Student: How does a nanobody grip a site that mixes greasy side chains, charged groups and the polar backbone of a strand?

Tutor: It has to cover the nonpolar surface while giving partners to any polar groups it buries. Our target is a plant glucosamine 6-phosphate N-acetyltransferase. The structures and outcomes we discuss all come from computation, with no measurements behind them.

Student: The target sequence is: MSKRKDTYKVVVIEDLDKGSIIATATLVVELKFIRGCSKCGHIEDVVVDSTYRGLRLGLRIIEALMKAAEEAGCYKVILDCSEENVPFYEKCGLIKKEVQCVRYL

The starting nanobody is: QVQLQESGGGLVQAGGSLRLTCALSERSSNIYLLGWFRQPPGKEREFVASLYWSDGETHYTDSVKGRFTISRDNAENTLYLQMNSLKTEDTAVYYCAALVLSSASSPNFKLYWGQGTQVTVSS

Modelled complex:
């Protein structure tokens, strides 16, 4: 688990008035053996409370994870999202690239 | 720990102007965003305006665009809301808020709130 600290980074936003978590997201850092042990960041589990929409918390939390990925030495950051959310991530500086294929086991 | 104190509220006639001030208790290098919310009588607290700390990018709710201006004074560690062309529907308690990046053990954000200042717009 201590080694997992560098692999997983959870970012949260807490509203101190209500004592509640109002946004969260996770950065997972994948170590790639082929690119000279290069690193790829994965953004997972993005959840944002819509009642705070005017603060643009989603944009801010993604910006924080991108900075964390750069500091970790990631050469790219990827995520999966619905088509509806592509415009949001484009505002965060990501581009639509590929599609997810899944097999449930 | 960031503390926020609003001032500048009061009673004003419709069409008038007020300038709200939010003093931050200490200079924090980790301020990410500052904002104003308001709570009208009997309603939930609602977004008014925000200012991103690093580049000064601003955002406003539609009902105040062109009438309200958010700004800051870094030297005085102060956030302002200039409110012009006030309407009776602008009557509310106005709160400032600060989104601060904590560096304690992991990158967490905390949203701090002021105590509020009453704005009353009479017809």
């Amino acid at each position: 688990m201590s080694k997992r600290k560098d692999t997983y980074k959870v970012v949260v936003i807490e509203d101190l008035d209500k004592g509640s978590i109002i946004a969260t997201a996770t950065l997972v850092v994948e170590l790639k053996f082929i690119r000279g042990c290069s690193k790829c960041g994965h953004i997972e589990d993005v959840v944002v409370d819509s009642t705070y929409r005017g603060l643009r918390l989603g944009l801010r939390i993604i910006e924080a994870l991108m900075k964390a990925a750069e500091e970790a030495g990631c050469y790219k950051v990827i995520l999966d999202c619905s088509e509806e959310n592509v415009p949001f991530y484009e505002k965060c500086g990501l581009i639509k690239k590929e599609v997810q294929c899944v097999r449930y086991l | 720990q960031v503390q926020l104190q609003e001032s500048g509220g009061g009673l004003v006639q419709a069409g008038g102007s007020l300038r709200l001030t939010c003093a931050l208790s200490e200079r924090s290098s980790n301020i990410y965003l500052l904002g104003w919310f308001r709570q009208p009588p009997g309603k939930e607290r609602e977004f008014v305006a925000s200012l991103y700390w690093s580049d000064g990018e601003t955002h406003y709710t539609d009902s105040v665009k062109g009438r309200f201006t958010i700004s800051r004074d870094n030297a005085e560690n102060t956030l302002y809301l200039q409110m012009n062309s006030l309407k009776t529907e602008d009557t509310a308690v106005y709160y400032c808020a600060a989104l601060v990046l904590s560096s304690a053990s992991s990158p967490n954000f905390k949203l701090y709130w002021g105590q509020g200042t009453q704005v009353t717009v009479s017809s």

Numbering runs sequentially along each chain, without an antibody scheme. What happens with L to Y at position 111 of the binder?

Tutor: Predicted affinity decreases sharply. In CDR3, L111 forms backbone hydrogen bonds with target E14 and L16 and rests against target D15, Y52 and L55. The tyrosine variant has no reliable pose, so I can only infer that a larger ring with a polar tip fits this spot poorly. The starting design remains the running best.

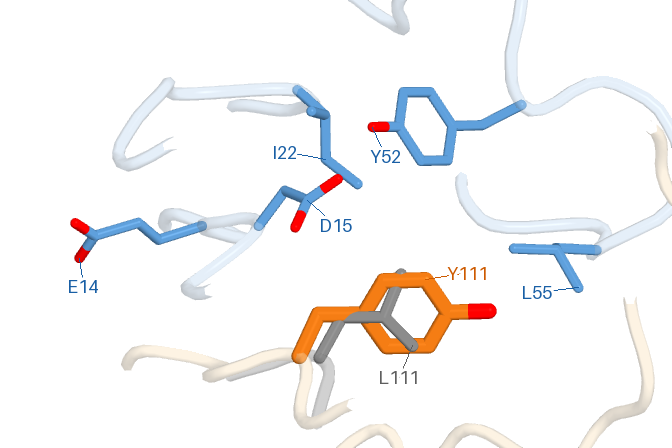
L to Y at position 111, with the old side chain in gray, the new one in orange, and target E14, D15, I22, Y52 and L55 in blue. Here and below, any dashes link polar atoms that lie close in one sampled model; a bond that most other predictions lack is treated as absent in the text.

Student: What about P to W at position 107 together with L to K at position 111?

Tutor: The pair is predicted to impair binding severely. Binder P107, also in CDR3, lies against target K9 and V11, but this variant cannot be placed with confidence. Tryptophan adds much bulk, and lysine brings a charge where leucine met nonpolar surface. Either could be responsible, and neither is kept.

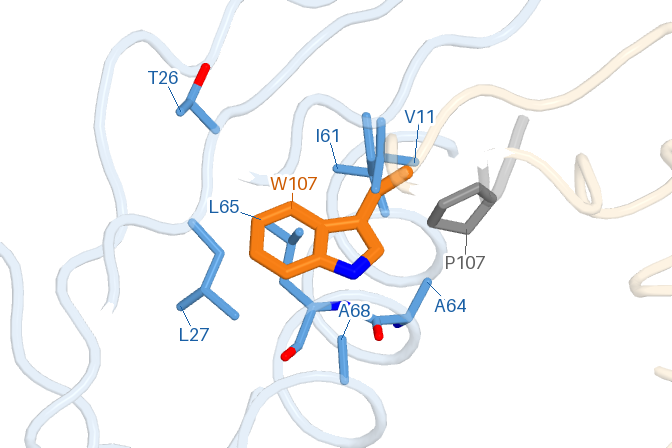
P to W at position 107 near target V11, A64, L65 and A68, with the variant laid onto the earlier design's pose.

Student: And L to T at position 99 with K to Y at position 110?

Tutor: Predicted affinity falls steeply, again without a trustworthy pose. Within CDR3, L99 touches target R60, while K110 forms a salt bridge with target E14 and lies against L16. Threonine offers less nonpolar surface and tyrosine gives up the charge, but their effects cannot be separated. The running best is unchanged.

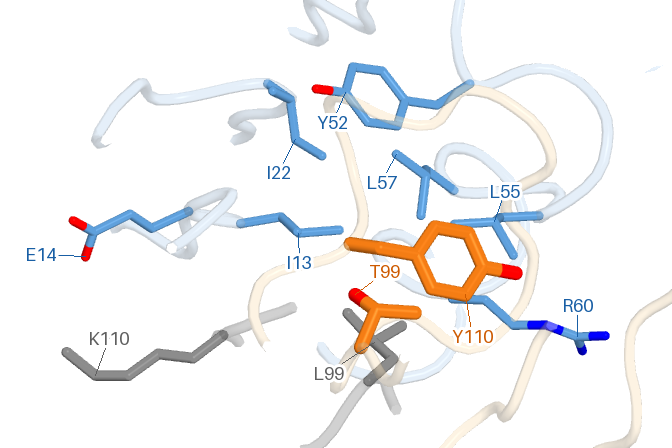
L to T at position 99 and K to Y at position 110 near target I13, E14 and R60, with the variant laid onto the earlier design's pose.

Student: How does Y to Q at position 32 fare?

Tutor: It is predicted to improve binding. In CDR1, Y32 only grazes target R60, and glutamine makes no lasting target contact, so the contacts do not explain the gain. This variant becomes the running best, and Q32 is carried forward.

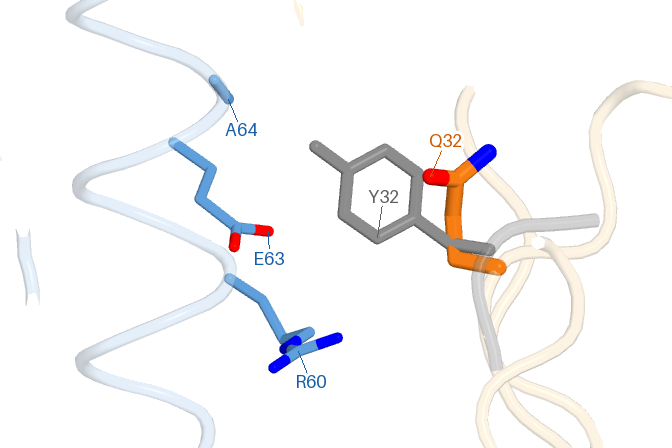
Y to Q at position 32 near target R60, E63 and A64.

Student: Suppose we make L to Y at position 33 and S to W at position 105?

Tutor: There is a large decrease in predicted affinity. Binder L33, in CDR1, sits against target L55 and R60; tyrosine keeps both and adds a hydrogen bond to R56. In CDR3, S105 skims target K5 and K9, whereas W105 makes a backbone hydrogen bond to K9. Extra hydrogen bonds evidently guarantee nothing. Accommodating the large rings may be costly, but the contacts show no cause. Both are dropped.

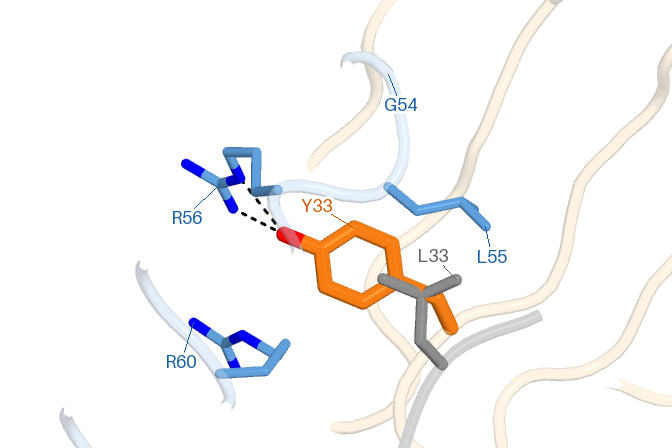
L to Y at position 33 near target G54, L55, R56 and R60.

Student: What does F to L at position 109 do?

Tutor: Predicted affinity is about the same. In CDR3, F109 covers target V11, I13 and A64, and its backbone hydrogen bonds with V12 and E14. Leucine keeps those bonds and I13, trading V11 and A64 for R60. Elsewhere, binder Q32 and L101 reach target K67, and binder P107 reaches target A68, perhaps compensating for the smaller side chain. F109 stays.

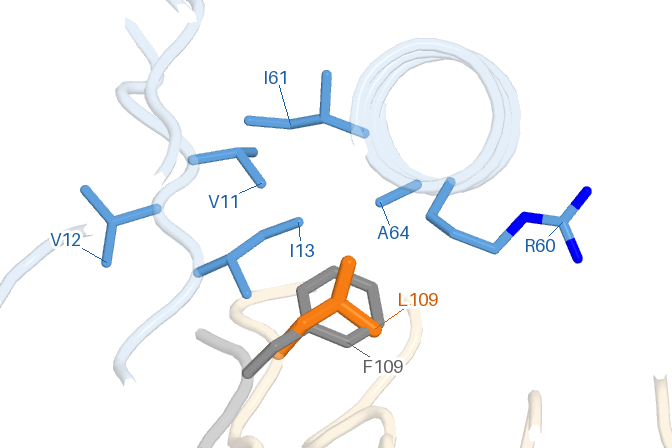
F to L at position 109 near target V11, V12, I13, R60 and A64.

Student: How about Y to R at position 52 with K to A at position 110?

Tutor: Together they are predicted to impair binding greatly. The binder's Y52, in CDR2, leans on target R60 and hydrogen bonds to E63. Arginine instead puts a positive charge near R60. Alanine at 110 still touches target L16, as lysine does in the running best, but is shorter and uncharged. Repulsion and the shortened side chain are both possible causes, and neither substitution is adopted.

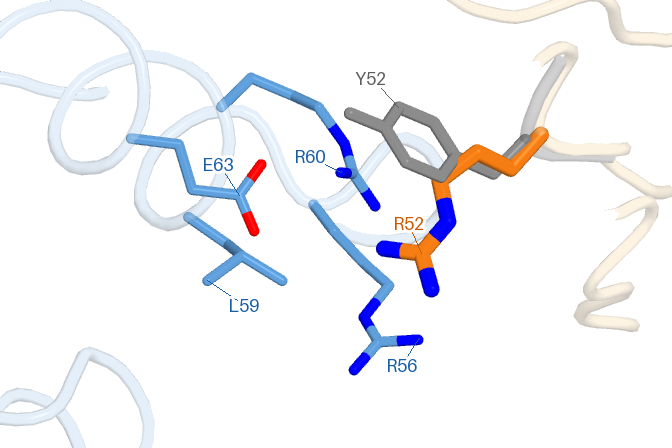
Y to R at position 52 near target R56, L59, R60 and E63.

Student: And H to S at position 59?

Tutor: Predicted binding hardly changes. Binder H59, in CDR2, rests on target G54, while the smaller serine only brushes G54 and R56. The ring's contact seems to contribute little. The running best keeps histidine.

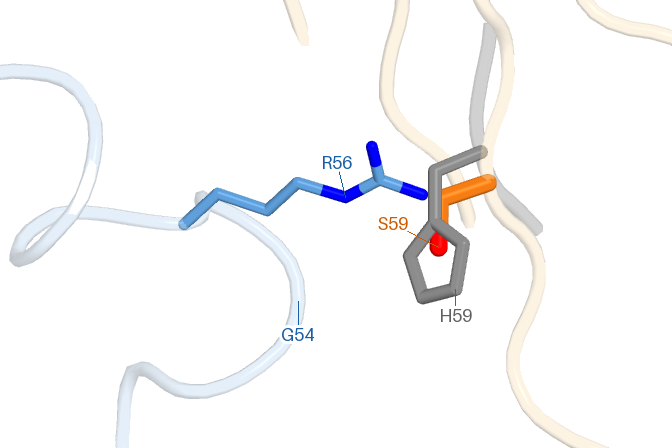
H to S at position 59 near target G54 and R56.

Student: What comes of L to I at position 33?

Tutor: Predicted affinity increases. Isoleucine keeps leucine's contact with target L55 but leaves R60. Its neighbors adjust: binder Q32 now lies against target R60, and binder Y52 moves from target R60 to L59. Isoleucine is similarly greasy but branches closer to the backbone, which may let these loops settle better. I33 joins Q32 in the running best.

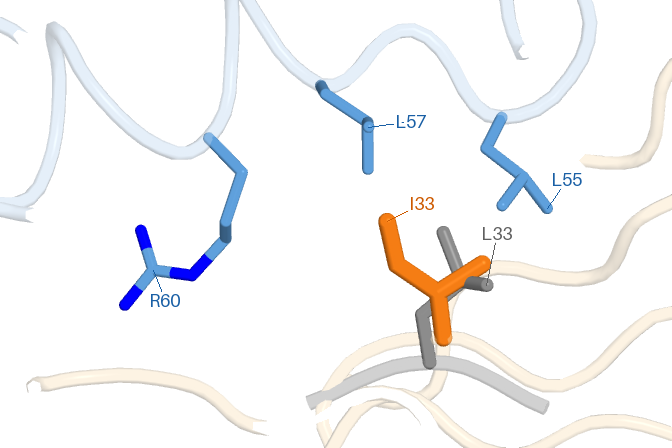
L to I at position 33 near target L55, L57 and R60.

Student: What of Y to F at position 52 with L to M at position 111?

Tutor: This variant is predicted to impair binding. Binder Y52 now hydrogen bonds to the backbone of target L55 and R56 and lies against R56 and L59. Phenylalanine, lacking the hydroxyl, loses those bonds and touches R56 and R60. Methionine at 111 preserves the backbone bonds and the contact with target L55, but loses target D15 and Y52. Either loss could matter, and the running best stands.

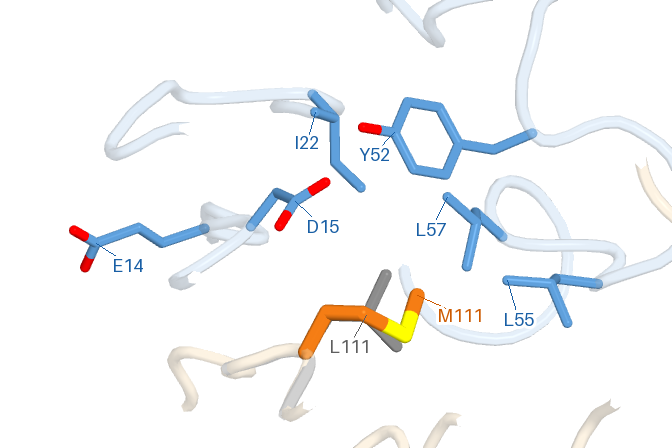
L to M at position 111 near target E14, D15, Y52 and L55.

Student: What if we make I to L at position 33 and S to P at position 50?

Tutor: Predicted affinity decreases. In CDR2, S50 hydrogen bonds to the backbone of target G54. Proline cannot donate such a bond and hardly meets G54 or L55, though binder H59 now bonds to G54. L33 still touches target L55, but binder Q32 leaves target R60, and binder Y52 returns there from L59. Undoing the isoleucine substitution could itself explain the decline, so proline's share is unclear. I33 and S50 remain.

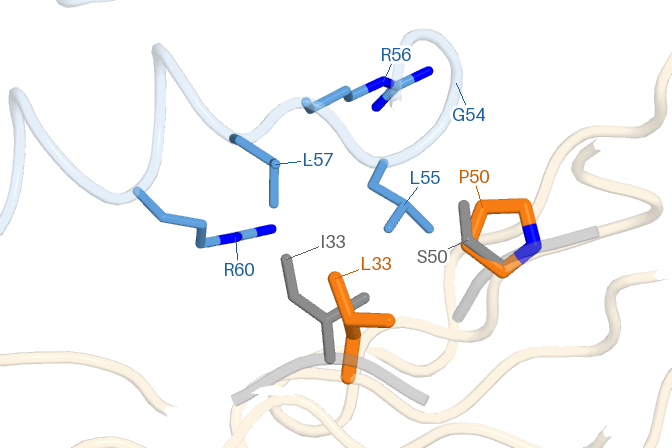
S to P at position 50 and I to L at position 33 near target G54, L55, R56 and R60.

Student: And L to N at position 111?

Tutor: It is predicted to impair binding heavily, and no dependable pose emerges. Asparagine is near leucine in size but polar, a poor partner for target L55 and the ring of target Y52. Taken with the tyrosine variant, this suggests that the spot demands both the right shape and nonpolar character. L111 is retained.

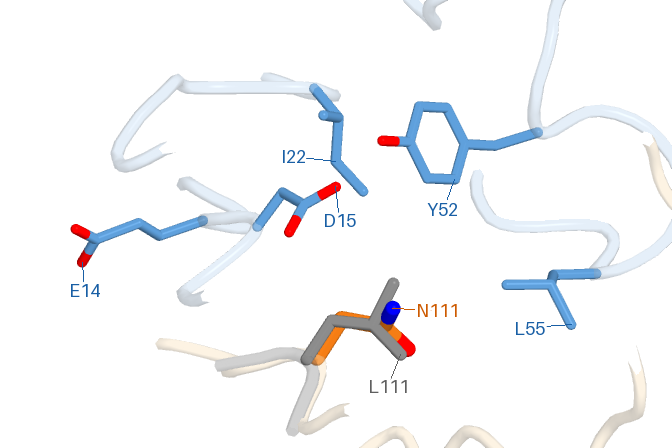
L to N at position 111 near target E14, D15, I22, Y52 and L55.

Student: What does Y to R at position 52 do alone?

Tutor: Predicted affinity is essentially unchanged. Tyrosine's hydrogen bonds and packing give way to a positive charge near target R56 and R60, and binder Q32 loses target R60. The contacts do not explain why this is tolerated. It points toward alanine at 110 as the trouble in the earlier pair, although position 33 also differs now. The binder keeps Y52.

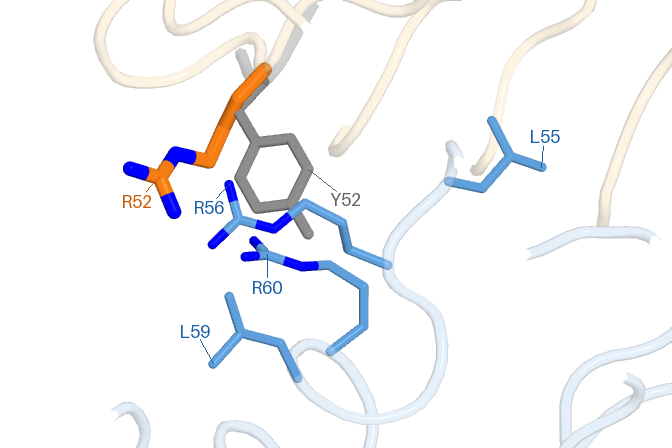
Y to R at position 52 near target L55, R56, L59 and R60.

Student: How does Y to L at position 112 compare?

Tutor: It leaves predicted binding about level. At the end of CDR3, tyrosine and leucine both lie against target L16, so nonpolar surface seems sufficient there, with or without a ring. The running best holds.

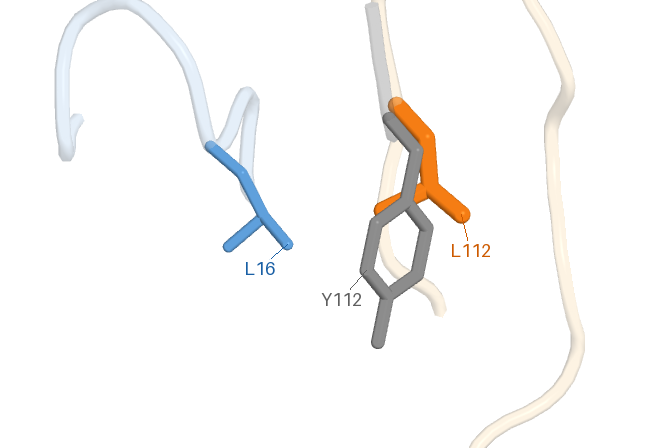
Y to L at position 112 beside target L16.

Student: And S to Y at position 106?

Tutor: No clear change in affinity is predicted. This CDR3 serine grazes target V10 and V12, and tyrosine grazes only V10. The added ring apparently finds little to cover, and S106 stays.

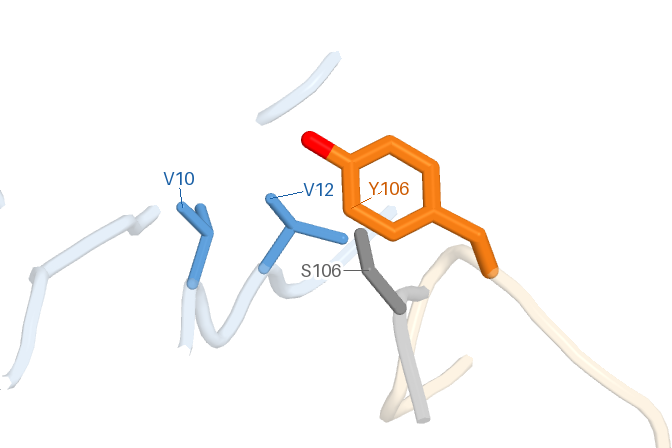
S to Y at position 106 near target V10 and V12.

Student: What about P to Q at position 107?

Tutor: Predicted affinity stays much as it is. In the running best, proline touches target V12. Glutamine lies against target K9 and V11 instead, and binder S105 gains a backbone hydrogen bond to K9. This rearrangement brings no evident net benefit, so it is not carried forward.

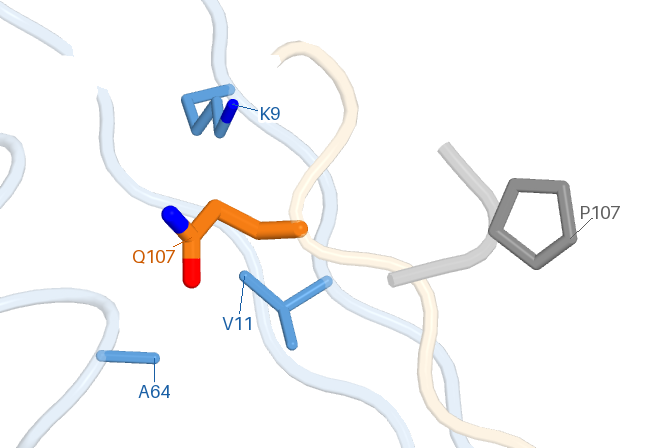
P to Q at position 107 near target K9, V11 and A64, with the old binder laid onto the new pose.

Student: What follows from E to W at position 57?

Tutor: The predicted effect on binding is negligible. In CDR2, E57 forms a salt bridge with target R56, while tryptophan rests against that arginine. An aromatic face can suit a positive group, so one interaction may replace the other. E57 remains.

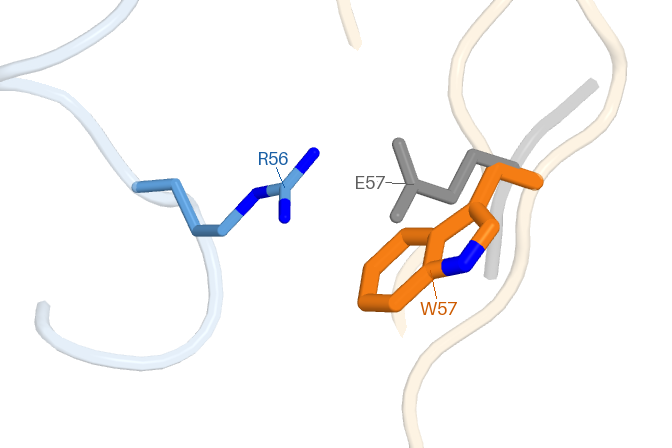
E to W at position 57 beside target R56.

Student: And P to L at position 107 with N to L at position 108?

Tutor: The pair is predicted to improve binding. Previously, binder P107 touches target V12, while N108 touches V11 and makes backbone hydrogen bonds with V12. Now L107 takes over that backbone pairing and covers target K9, V10, V11 and A64, while L108 rests on V12. Leucine suits this valine-rich strand and, unlike proline, has a backbone NH to donate. That may explain the gain, but neither substitution is isolated. Both enter the running best.

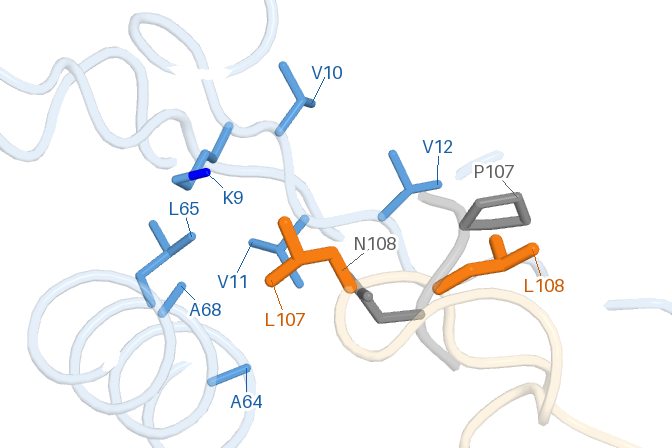
P to L at position 107 and N to L at position 108 near target K9, V10, V11, V12 and A64, with the old binder laid onto the new pose.

Student: Which design is best overall?

Tutor: That one, carrying Q32, I33, L107 and L108. Its modelled interface is confident, and its predicted affinity is far above that of the starting design.

Its sequence is: QVQLQESGGGLVQAGGSLRLTCALSERSSNIQILGWFRQPPGKEREFVASLYWSDGETHYTDSVKGRFTISRDNAENTLYLQMNSLKTEDTAVYYCAALVLSSASSLLFKLYWGQGTQVTVSS

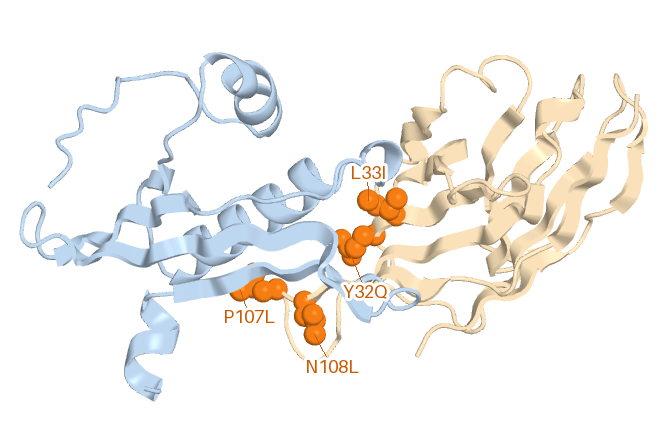
The final complex, with the target in pale blue, the binder in pale orange and side chains that differ from the start as orange spheres.

Student: So what does this target want from a binder?

Tutor: The predictions favor a CDR3 that pairs its backbone with target V12, E14 and L16 while covering nearby nonpolar surface. That means leucine at 111, leucines together at 107 and 108, and phenylalanine or leucine at 109. They favor isoleucine at 33 against target L55, and glutamine over tyrosine at 32.

The binder's framework contributes in the model too, with F37 on target L55, F47 on G54, R45 pairing with D17, and W113 hydrogen bonding to D15, though none is varied. Binder positions 52, 57, 59, 106 and 112 each tolerate the lone substitution tried.

Above all, the predictions argue against tyrosine or asparagine at 111. More tentatively, since the evidence comes from paired substitutions, they discourage replacing K110 or putting large rings at 33, 105 and 107.